Antibody Fv against an archaeal zinc-binding protein

The target is a zinc-binding protein from Archaea; the sequence shown may be one domain of it. The binder is an antibody Fv, a heavy and a light variable domain, each numbered sequentially along its chain.

Target sequence: MVRNVNENSQKENEKEILLVSCSGASNTGTLSDCVVRELVNENPKKYKLLCLPALALGRKNAMESLKNASHIIVLDGCAMKCATQILQEKGRSPDVSIELAKDCGIKKNMIPTCEKEDVKKIKELVKRATENW

Starting design: VH: EVQLVESGGGLVQPGGSLRLSCAASGYSIDDGGIHWVRQAPGKGLEWIGGIWPAFRLPIFSPKFKGRFTISADTSKNTAYLQMNSLRAEDTAVYYCAREEGLFTFGYWGQGTLVTVSS VL: DIQMTQSPSSLSASVGDRVTITCRASSSDEDTYYHWYQQKPGKAPKLLIYSASNLQSGVPSRFSGSRSGTDFTLTISSLQPEDFATYYCQQDDSKDLTVTFGQGTKVEIK

The two are predicted to dock like this:
């Protein structure tokens, strides 16, 4: 067992922010997916994407990521908050749980597209809300 | 149905401080951002800043950063604008506004007048 | 930090006239929202047009908005007595999360 590898993983996990999106069918569900993926692509050392289906199935790597993350942000598209509920069923409450339609004042529709201006603004809101983490 | 009511305006001397309140009804202030916009007599609209209570995140126009603070108390369904080191040029009607989409101000209060004068 | 130029600063028009108000951004940032507001004396602003061309609920169809590059236009197709007011454009900057209003256009009765 290599202790240096384990210590490096814990140090990286202590700084890692786990991003979870509902990735639902609405514009706001699609927006949740777009935002989290762009954040991870922009800073993969800080942001890590959680596979929500894997977590729902209780897959080992998803459960371990959930347990070891220092902070968790969930973006849900609507009031059902499916991603938040799945996290809670697996024993972890998110540090920030955002319902995009309600909390960002975005009018919900069933067109599965990402408005570029919304993605940019929500990314910036998340980055500023987490800059001291 | 949705209403925003500003209060706390009045006469204040230069260098003084004042806190404005924006009492919301008909919705929860957790629902989107709530912003402050001012208008000096005979002048145009000027954005001060806003807050997204769900993110606990205030954002300010660079002009006002450092002198003004925006906060929200969700238990009272009220947002606040704390203004410090007031100057004569801060004399204006101060409005609060609720978003209907990011930075889309669909609802406005009636405004409260702040006069900064010796 | 985007500069906004709204023109004209004032205009005189008659009932039935077609009125056009223009707002120009200093740079083309296609990722920003553009909105239009109407304000009558002693009243709060009222949202007319959001995201350049979408009509707010309850706003008469004689109001329309359009975008061409950095030029944003509010048009009133047939001016009515209740339309004499001051009009403001708004621009949002996605990078800085900031809002800028144009200087305003006062539409007066001729």
């Amino acid at each position: 067992m290599v202790r240096n590898v384990n210590e490096n993983s814990q140090k990286e996990n202590e700084k890692e922010i786990l991003l979870v999106s509902c990735s639902g069918a609405s514009n706001t569900g699609t927006l949740s997916d777009c935002v989290v993926r762009e954040l991870v692509n922009e800073n993969p050392k800080k942001y890590k994407l959680l596979c929500l289906p894997a977590l729902a199935l209780g897959r080992k790597n998803a459960m371990e990521s959930l347990k070891n993350a220092s902070h968790i942000i969930v973006l849900d598209g609507c009031a059902m908050k499916c991603a938040t509920q799945i996290l809670q069923e697996k024993g972890r409450s998110p540090d920030v749980s955002i319902e995009l339609a309600k909390d960002c004042g975005i009018k919900k529709n069933m067109i599965p597209t990402c408005e570029k201006e919304d993605v940019k603004k929500i990314k910036e809101l998340v980055k500023r809300a987490t800059e001291n983490w | 149905e949705v209403q925003l009511v500003e209060s706390g305006g009045g006469l204040v001397q230069p260098g003084g401080s004042l806190r404005l309140s924006c009492a919301a009804s008909g919705y929860s202030i957790d629902d989107g951002g709530i912003h402050w916009v001012r208008q000096a007599p005979g002048k145009g609209l000027e954005w001060i800043g806003g807050i997204w209570p769900a993110f606990r995140l205030p954002i300010f126009s660079p002009k006002f950063k450092g002198r003004f603070t925006i906060s929200a108390d969700t238990s009272k369904n009220t947002a606040y604008l704390q203004m410090n080191s007031l100057r004569a040029e801060d004399t204006a009607v101060y409005y609060c506004a609720r978003e209907e989409g990011l930075f889309t101000f669909g609802y406005w209060g009636q405004g409260t007048l702040v006069t900064v004068s010796s | 930090d985007i500069q906004m130029t709204q023109s004209p600063s004032s205009l005189s028009a008659s009932v039935g006239d077609r009125v056009t108000i223009t707002c120009r951004a200093s740079s083309s940032d296609e990722d920003t929202y553009y909105h239009w507001y109407q304000q009558k004396p002693g009243k709060a602003p009222k949202l007319l047009i959001y995201s350049a061309s979408n009509l707010q609920s309850g706003v008469p169809s004689r109001f329309s908005g359009s975008r061409s590059g950095t030029d944003f236009t509010l048009t009133i197709s047939s001016l009515q007595p209740e339309d004499f007011a001051t009009y403001y454009c708004q621009q949002d900057d996605s990078k800085d999360l900031t809002v800028t209003f144009g200087q305003g256009t006062k539409v007066e009765i001729k």

The site combines a helical patch at Lys102, Asp103 and Cys104, a longer helix from Glu117 to Ala129, strand residues Val96 and Ile98, and loop residues Asp95 and Gly105. It is rich in lysine, with an apolar strip formed by Ile98, Ile122, Leu125, Val126 and Ala129. In the starting model, heavy Phe55 and Leu57 (CDR-H2) and Leu102 (CDR-H3) cover much of that strip, while light Asp31 (CDR-L1) and Asp92 (CDR-L3) pair with Lys120 and Lys121.

All structures here are computed models, and every stated effect on binding comes from a computational interface score, not an experiment. Each variant is built on the template, the best design so far, and replaces it only if its prediction is better.

1. The variant D30S (heavy) / Y33F (light) changes one residue in CDR-H1 and one in CDR-L1. Heavy Asp30 only grazes the target's Lys102 and Asp103; light Tyr33 packs against Glu117. Computed binding goes up by a wide margin, and both replacements enter the template. Phe33 keeps Glu117 and adds Lys121, light Glu30 gains a salt bridge with Lys120, and heavy Leu102 reaches Leu125. Removing a negative charge near Asp103 may help, but the two effects are not separated.

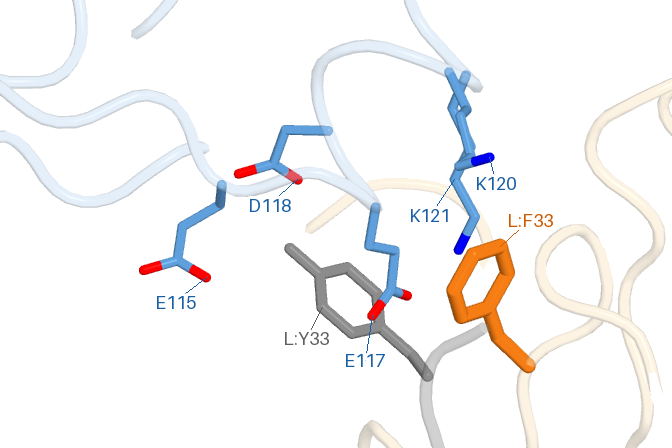
Light Y33F, with the old side chain gray, the new one orange and target residues including Glu117, Lys120 and Lys121 blue. Here and below, any dashes link polar atoms that lie close in one sampled model; the text goes by what most predictions agree on, which may be fewer bonds.

2. S94G/D96P puts two replacements in light CDR-L3. Ser94 packs on the target's Lys120 and Lys121, and the backbone of Asp96 hydrogen-bonds to Arg128. The variant underperforms the template in silico, and badly, so the template stays. No reliable placement emerges for either new residue. Glycine has no side chain to pack on the lysines, which may contribute.

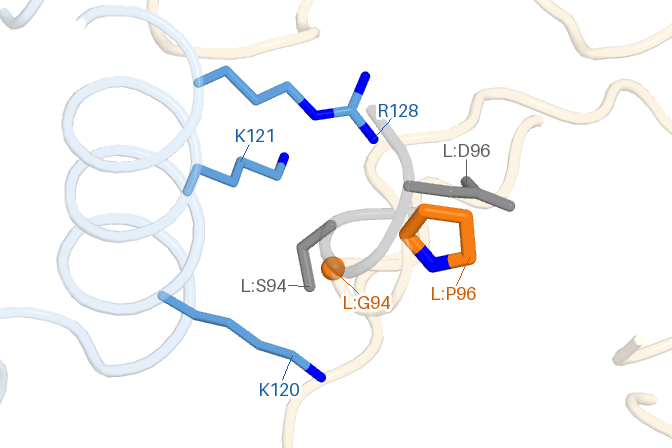
Light S94G and D96P beside the target's Lys120, Lys121 and Arg128.

3. A54I (heavy) / S51Y (light) enlarges a residue in CDR-H2 and another in CDR-L2. Heavy Ala54 packs on the target's Asp103, and light Ser51 hydrogen-bonds to Glu117. Predicted affinity falls sharply; neither replacement is kept. Tyr51 packs on Glu117 and hydrogen-bonds to Asp118 and Lys121, yet Ile54 makes only glancing contact with Ser97, Ile98 and Asp103, and heavy Gly32 loses its backbone hydrogen bond with Lys102. Isoleucine is perhaps too bulky for the space alanine fills.

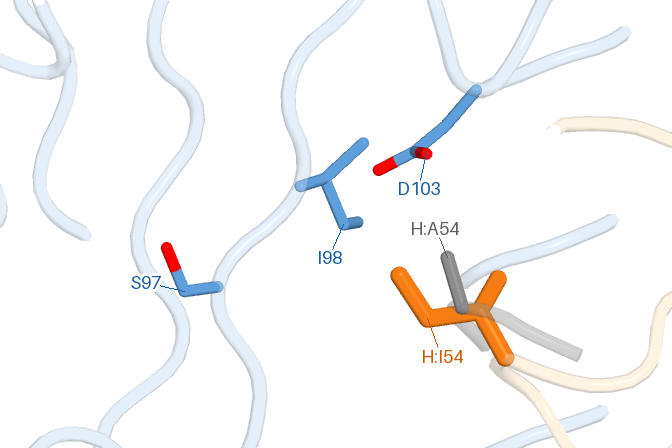
Heavy A54I near the target's Ser97, Ile98 and Asp103.

4. F33N/D92G alters light CDR-L1 and CDR-L3. Phe33 packs on the target's Glu117 and Lys121; Asp92 forms a salt bridge with Lys121, though it also lies near the like-charged Glu117. The pair is predicted to weaken binding greatly, and the template is unchanged. The model gives no dependable position for the new side chains. Uncharged glycine cannot replace the salt bridge, a plausible part of the loss.

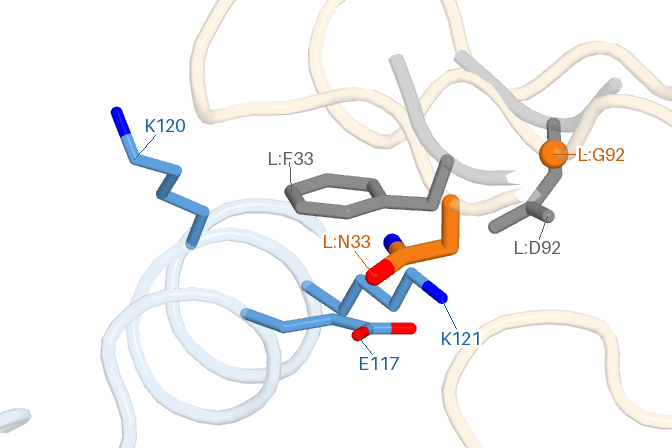
Light F33N and D92G, laid onto the template's pose, with the target's Glu117, Lys120 and Lys121.

5. L102Q (heavy) / D92Y (light) changes both CDR3 loops. Heavy Leu102 packs on the target's Cys104, Lys121, Ile122 and Leu125, and its backbone hydrogen-bonds to Lys121; light Asp92 pairs with Lys121. Computed binding drops a long way, so neither replacement carries forward. Contacts for Gln102 and Tyr92 cannot be read with confidence. Polar glutamine probably suits the apolar Ile122 and Leu125 less well than leucine does.

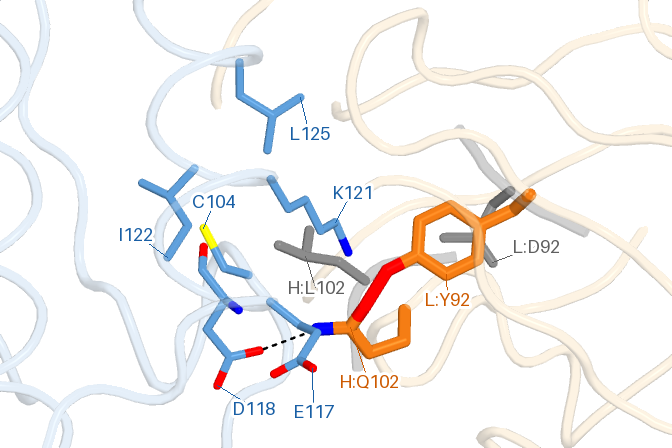
Heavy L102Q and light D92Y among target residues including Cys104, Lys121, Ile122 and Leu125.

6. F55H (heavy) / D92N (light) pairs a CDR-H2 replacement with one in CDR-L3. Heavy Phe55 packs on the target's Ile98, Cys104, Leu125, Val126 and Ala129, while light Asp92 holds its salt bridge with Lys121. In silico, the variant falls far short of the template, which remains in place. The new residues have no trustworthy modelled contacts. Histidine is more polar than phenylalanine, a likely handicap in so apolar a pocket.

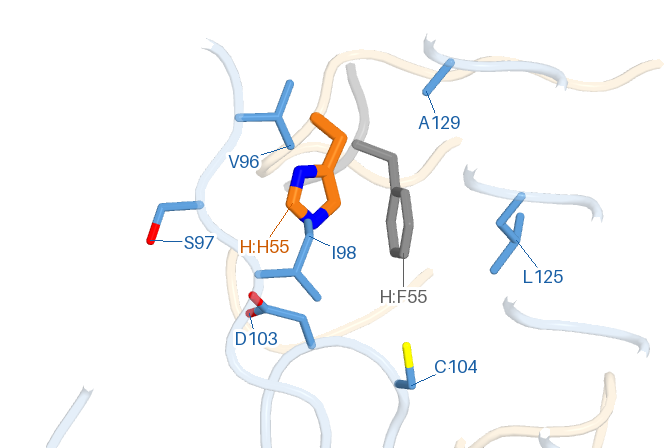
Heavy F55H, laid onto the template's pose, with target residues including Ile98, Cys104, Leu125 and Ala129.

7. F55R (heavy) / L97S (light) again touches heavy Phe55, which fills the same apolar pocket, and adds light Leu97 in CDR-L3, which packs on the target's Glu124, Leu125 and Arg128. Predicted affinity falls heavily, and the template holds. Where Arg55 and Ser97 would settle is unclear from the model. Placing a charged side chain among apolar residues is probably costly, though the variant does not isolate it.

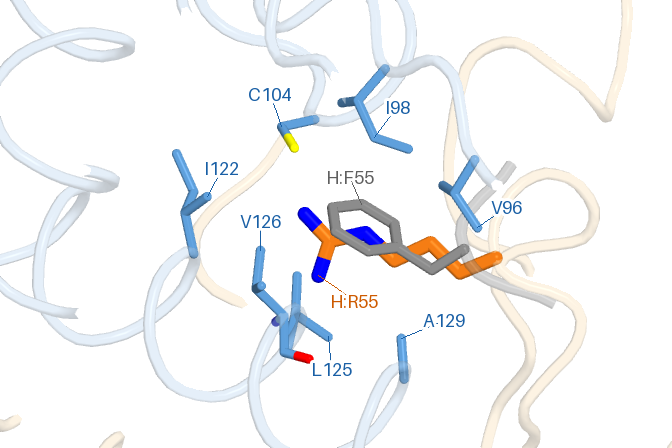
Heavy F55R, laid onto the template's pose, near target residues including Ile98, Cys104, Leu125, Val126 and Ala129.

8. G101S (heavy) / S94Y (light) modifies CDR-H3 and CDR-L3. Heavy Gly101 shares a backbone-to-backbone hydrogen bond with the target's Gly105; light Ser94 packs on Lys120 and Lys121. Computed binding goes down clearly, so the template is retained. Tyr94 still packs on both lysines, and light Glu30 gains a salt bridge with Lys116. Ser101, however, only brushes Cys104 and Gly105, heavy Leu102 loses Ile122, and heavy Phe103 loses Lys121. These contacts do not show which replacement is responsible.

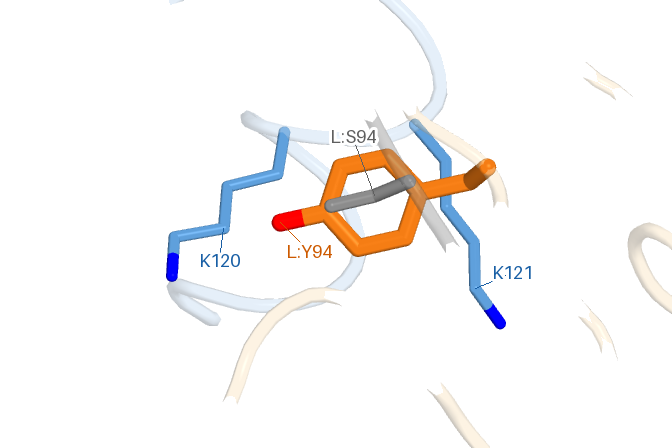
Light S94Y beside the target's Lys120 and Lys121.

9. G33E/F55N combines heavy CDR-H1 and CDR-H2. Gly33 lightly touches the target's Asp103, and Phe55 sits in its apolar pocket. The variant is predicted to weaken binding severely and is set aside. Neither new side chain has a well-defined place in the model. Small, polar asparagine is a poor substitute for a large aromatic ring here, and glutamate would bring negative charge towards Asp103; either could contribute.

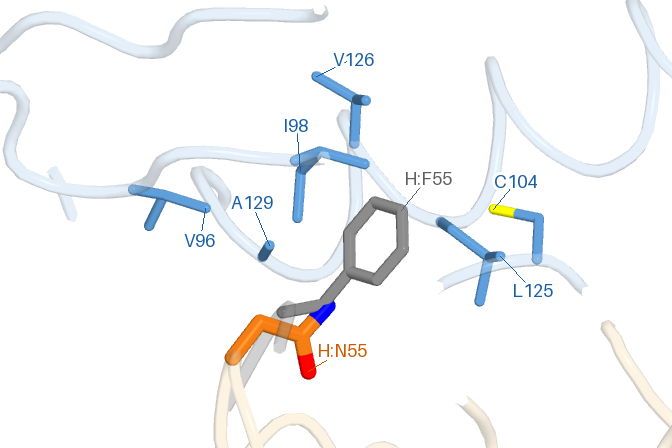
Heavy F55N, laid onto the template's pose, with target residues including Ile98, Cys104, Leu125, Val126 and Ala129.

10. G32K/L57F also works on heavy CDR-H1 and CDR-H2. Gly32 makes backbone-to-backbone hydrogen bonds with the target's Lys102 and Asp103, and Leu57 packs on Leu125 and Arg128. Set against the template, it underperforms in silico by a large margin, and nothing is carried forward. The model leaves the new contacts unresolved. A lysine at position 32 may be repelled by the target's Lys102.

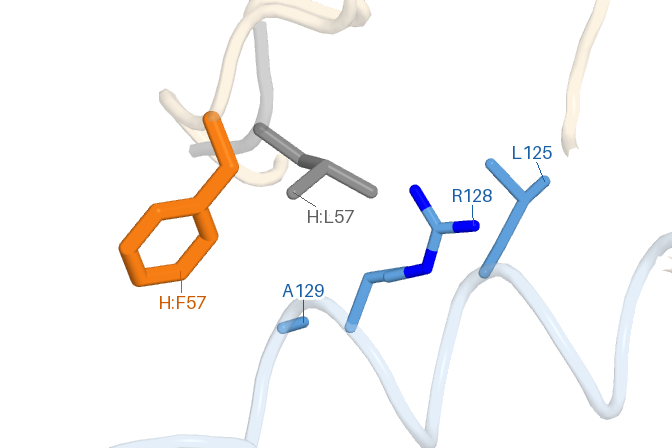
Heavy L57F, laid onto the template's pose, near the target's Leu125, Arg128 and Ala129.

11. L57A (heavy) / D31Y (light) shortens the same CDR-H2 leucine and replaces a CDR-L1 aspartate. Heavy Leu57 packs on the target's Leu125 and Arg128; light Asp31 forms a salt bridge with Lys120. Predicted affinity falls by a large amount, leaving the template as it is. Tyr31 packs on Lys120 without the salt bridge, Ala57 just reaches Arg128, and heavy Leu102 loses Leu125. The smaller alanine probably gives up useful apolar contact.

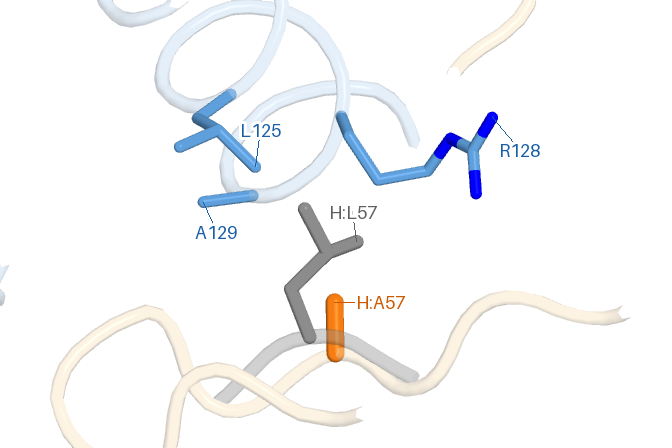
Heavy L57A near the target's Leu125, Arg128 and Ala129.

12. S30Q/F55R changes heavy CDR-H1 and CDR-H2. Ser30 skims the target's Lys102 and Asp103, while Phe55 occupies the apolar pocket. Computed binding goes down steeply; the template is not replaced. The modelled interface is too uncertain to assign contacts to Gln30 or Arg55. As before, arginine's charge is the likelier problem, since Ser30 makes so little contact to lose.

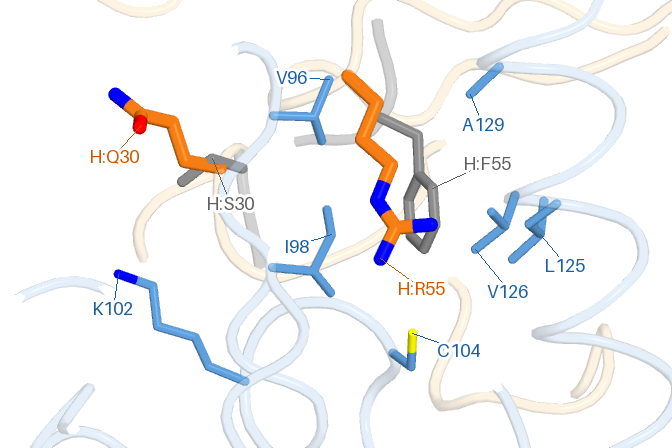
Heavy S30Q and F55R, laid onto the template's pose, with target residues including Lys102, Cys104, Leu125 and Ala129.

13. R56M/L102A joins heavy CDR-H2 and CDR-H3. The side chain of Arg56 hydrogen-bonds to the target's backbone at Asp95, and Leu102 packs on Cys104, Lys121, Ile122 and Leu125. The variant is predicted to weaken binding by a wide margin and goes no further. No firm contacts can be given for Met56 or Ala102. Alanine is probably too small to cover what leucine covers, and methionine cannot stand in for arginine's hydrogen bond.

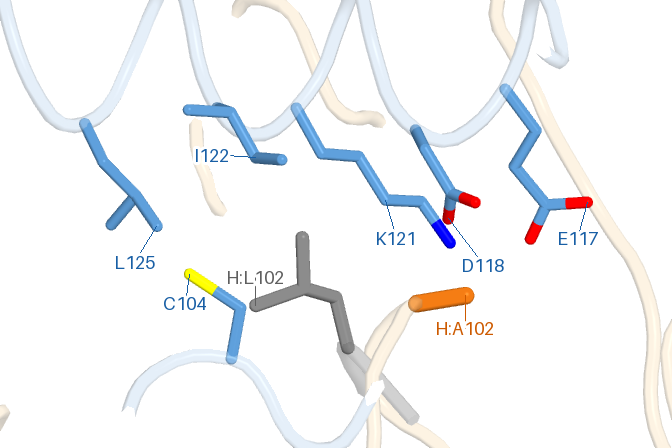
Heavy L102A, laid onto the template's pose, with target residues including Cys104, Lys121, Ile122 and Leu125.

14. D31G (heavy) / S94A (light) trims CDR-H1 and CDR-L3. Heavy Asp31 packs on and forms a salt bridge with the target's Lys102, but lies close to the like-charged Asp103; light Ser94 packs on Lys120 and Lys121. Predicted affinity rises clearly, and both replacements join the template. Gly31 merely grazes Lys102 and Asp103, Ala94 keeps both lysines, and heavy Leu102 loses Leu125. Relief of repulsion from Asp103 may outweigh the lost salt bridge.

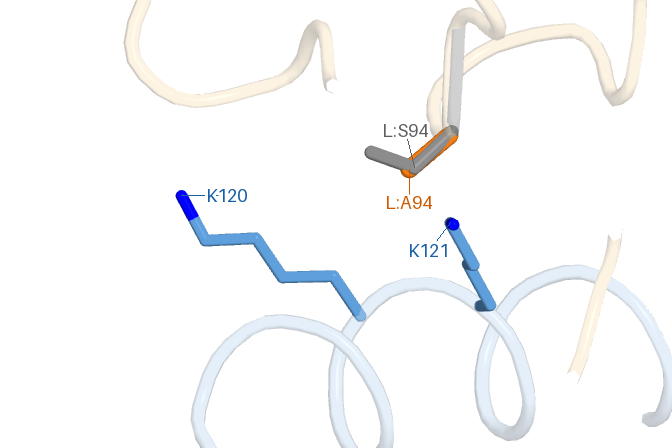
Light S94A beside the target's Lys120 and Lys121.

15. G31N/R56W returns to heavy CDR-H1 and CDR-H2. Gly31 has only slight contact with the target's Lys102 and Asp103; Arg56 hydrogen-bonds to the backbone of Asp95. The variant underperforms in silico by a clear margin, and the template stands. Asn31 packs on Lys102, but Trp56 finds no lasting contact. Heavy Phe55 gains Asp103 and loses Ala129, while hydrogen bonds to Lys102 and Lys120 disappear. Losing arginine's hydrogen bond is one likely cause.

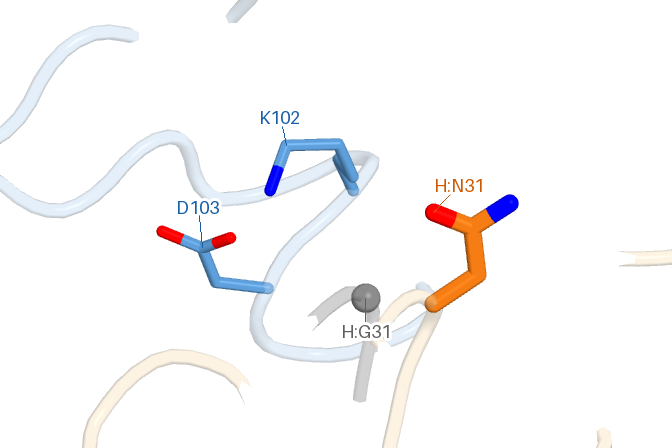
Heavy G31N near the target's Lys102 and Asp103.

16. G32V/G101S replaces two heavy glycines, in CDR-H1 and CDR-H3. Gly32 forms backbone-to-backbone hydrogen bonds with the target's Lys102 and Asp103, and Gly101 forms one with Gly105. The pair is predicted to strengthen binding clearly and becomes part of the template. Val32 and Ser101 make only light contact around Lys102 to Gly105, and heavy Ser30 loses a hydrogen bond to Lys102. Heavy Leu102 regains Leu125, an apolar match that may help, but the contacts do not fully explain the gain.

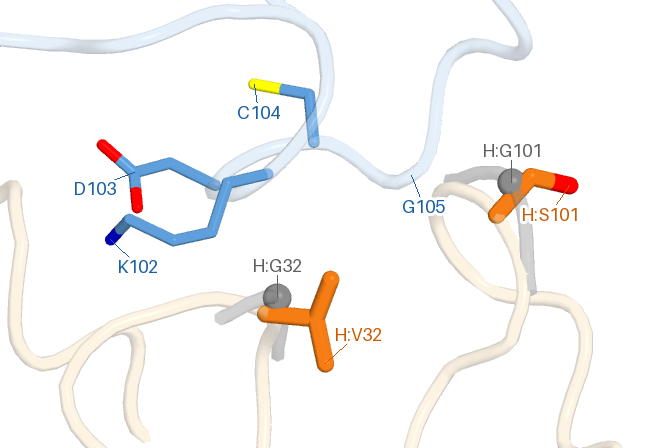
Heavy G32V and G101S near the target's Lys102, Asp103, Cys104 and Gly105.

17. D31S/D92E adjusts light CDR-L1 and CDR-L3. Asp31 forms a salt bridge with the target's Lys120, and Asp92 one with Lys121. Computed binding is essentially unchanged, so the template is kept. Glu92 preserves the salt bridge and also packs on Lys121, whereas Ser31 barely meets Lys120; heavy Leu102 loses Ile122 and heavy Phe103 loses Lys121. Glutamate keeps aspartate's negative charge, which may help offset the losses.

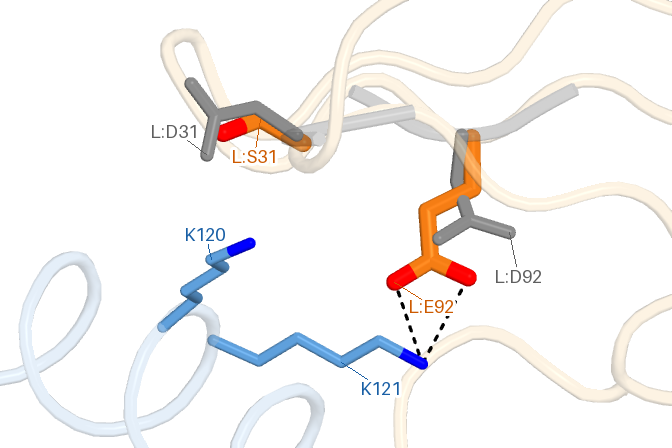
Light D92E and D31S beside the target's Lys120 and Lys121.

The best design overall is therefore the template formed by variant 16. It carries D30S, D31G, G32V and G101S in the heavy chain and Y33F and S94A in the light chain, and its predicted affinity is far above that of the starting design.

Final design: VH: EVQLVESGGGLVQPGGSLRLSCAASGYSISGVGIHWVRQAPGKGLEWIGGIWPAFRLPIFSPKFKGRFTISADTSKNTAYLQMNSLRAEDTAVYYCAREESLFTFGYWGQGTLVTVSS VL: DIQMTQSPSSLSASVGDRVTITCRASSSDEDTFYHWYQQKPGKAPKLLIYSASNLQSGVPSRFSGSRSGTDFTLTISSLQPEDFATYYCQQDDAKDLTVTFGQGTKVEIK

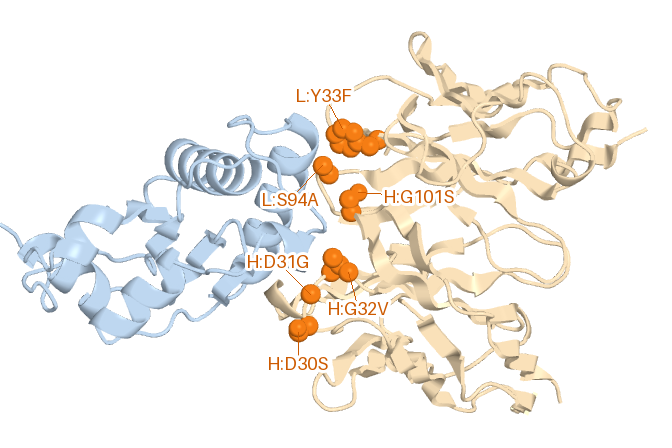
The whole final complex, target pale blue and binder pale orange, with side chains that differ from the start as orange spheres.

What this target wants from a binder

The predictions favor a large apolar aromatic at heavy 55, set against Ile98, Cys104, Leu125 and Ala129 of the target. Histidine, asparagine and arginine all accompany large predicted losses there, though always with a second replacement. Leucine is favored at heavy 102 and 57 under the same caution: glutamine and alanine fare badly at 102, phenylalanine and alanine at 57. Arginine at heavy 56 is worth keeping for its hydrogen bond to Asp95.

Facing the lysines, light 92 favors a negative charge. Glycine, tyrosine and asparagine appear only in much weaker variants, while glutamate holds level. Light 33 suits phenylalanine, and light 94 a small side chain that still packs, such as alanine. Light Asp31 seems less critical, since serine is tolerated alongside D92E.

Around Lys102 and Asp103, the predictions favor heavy CDR-H1 without extra charge: serine at 30, glycine at 31 and valine at 32. Serine at heavy 101 appears in one weaker and one stronger variant, so its own effect stays open. The main things to avoid are polar or charged side chains in the apolar pocket, loss of the negative charge facing Lys121, and added bulk at heavy 54. Because every variant joins two replacements, these remain leads for single-replacement tests.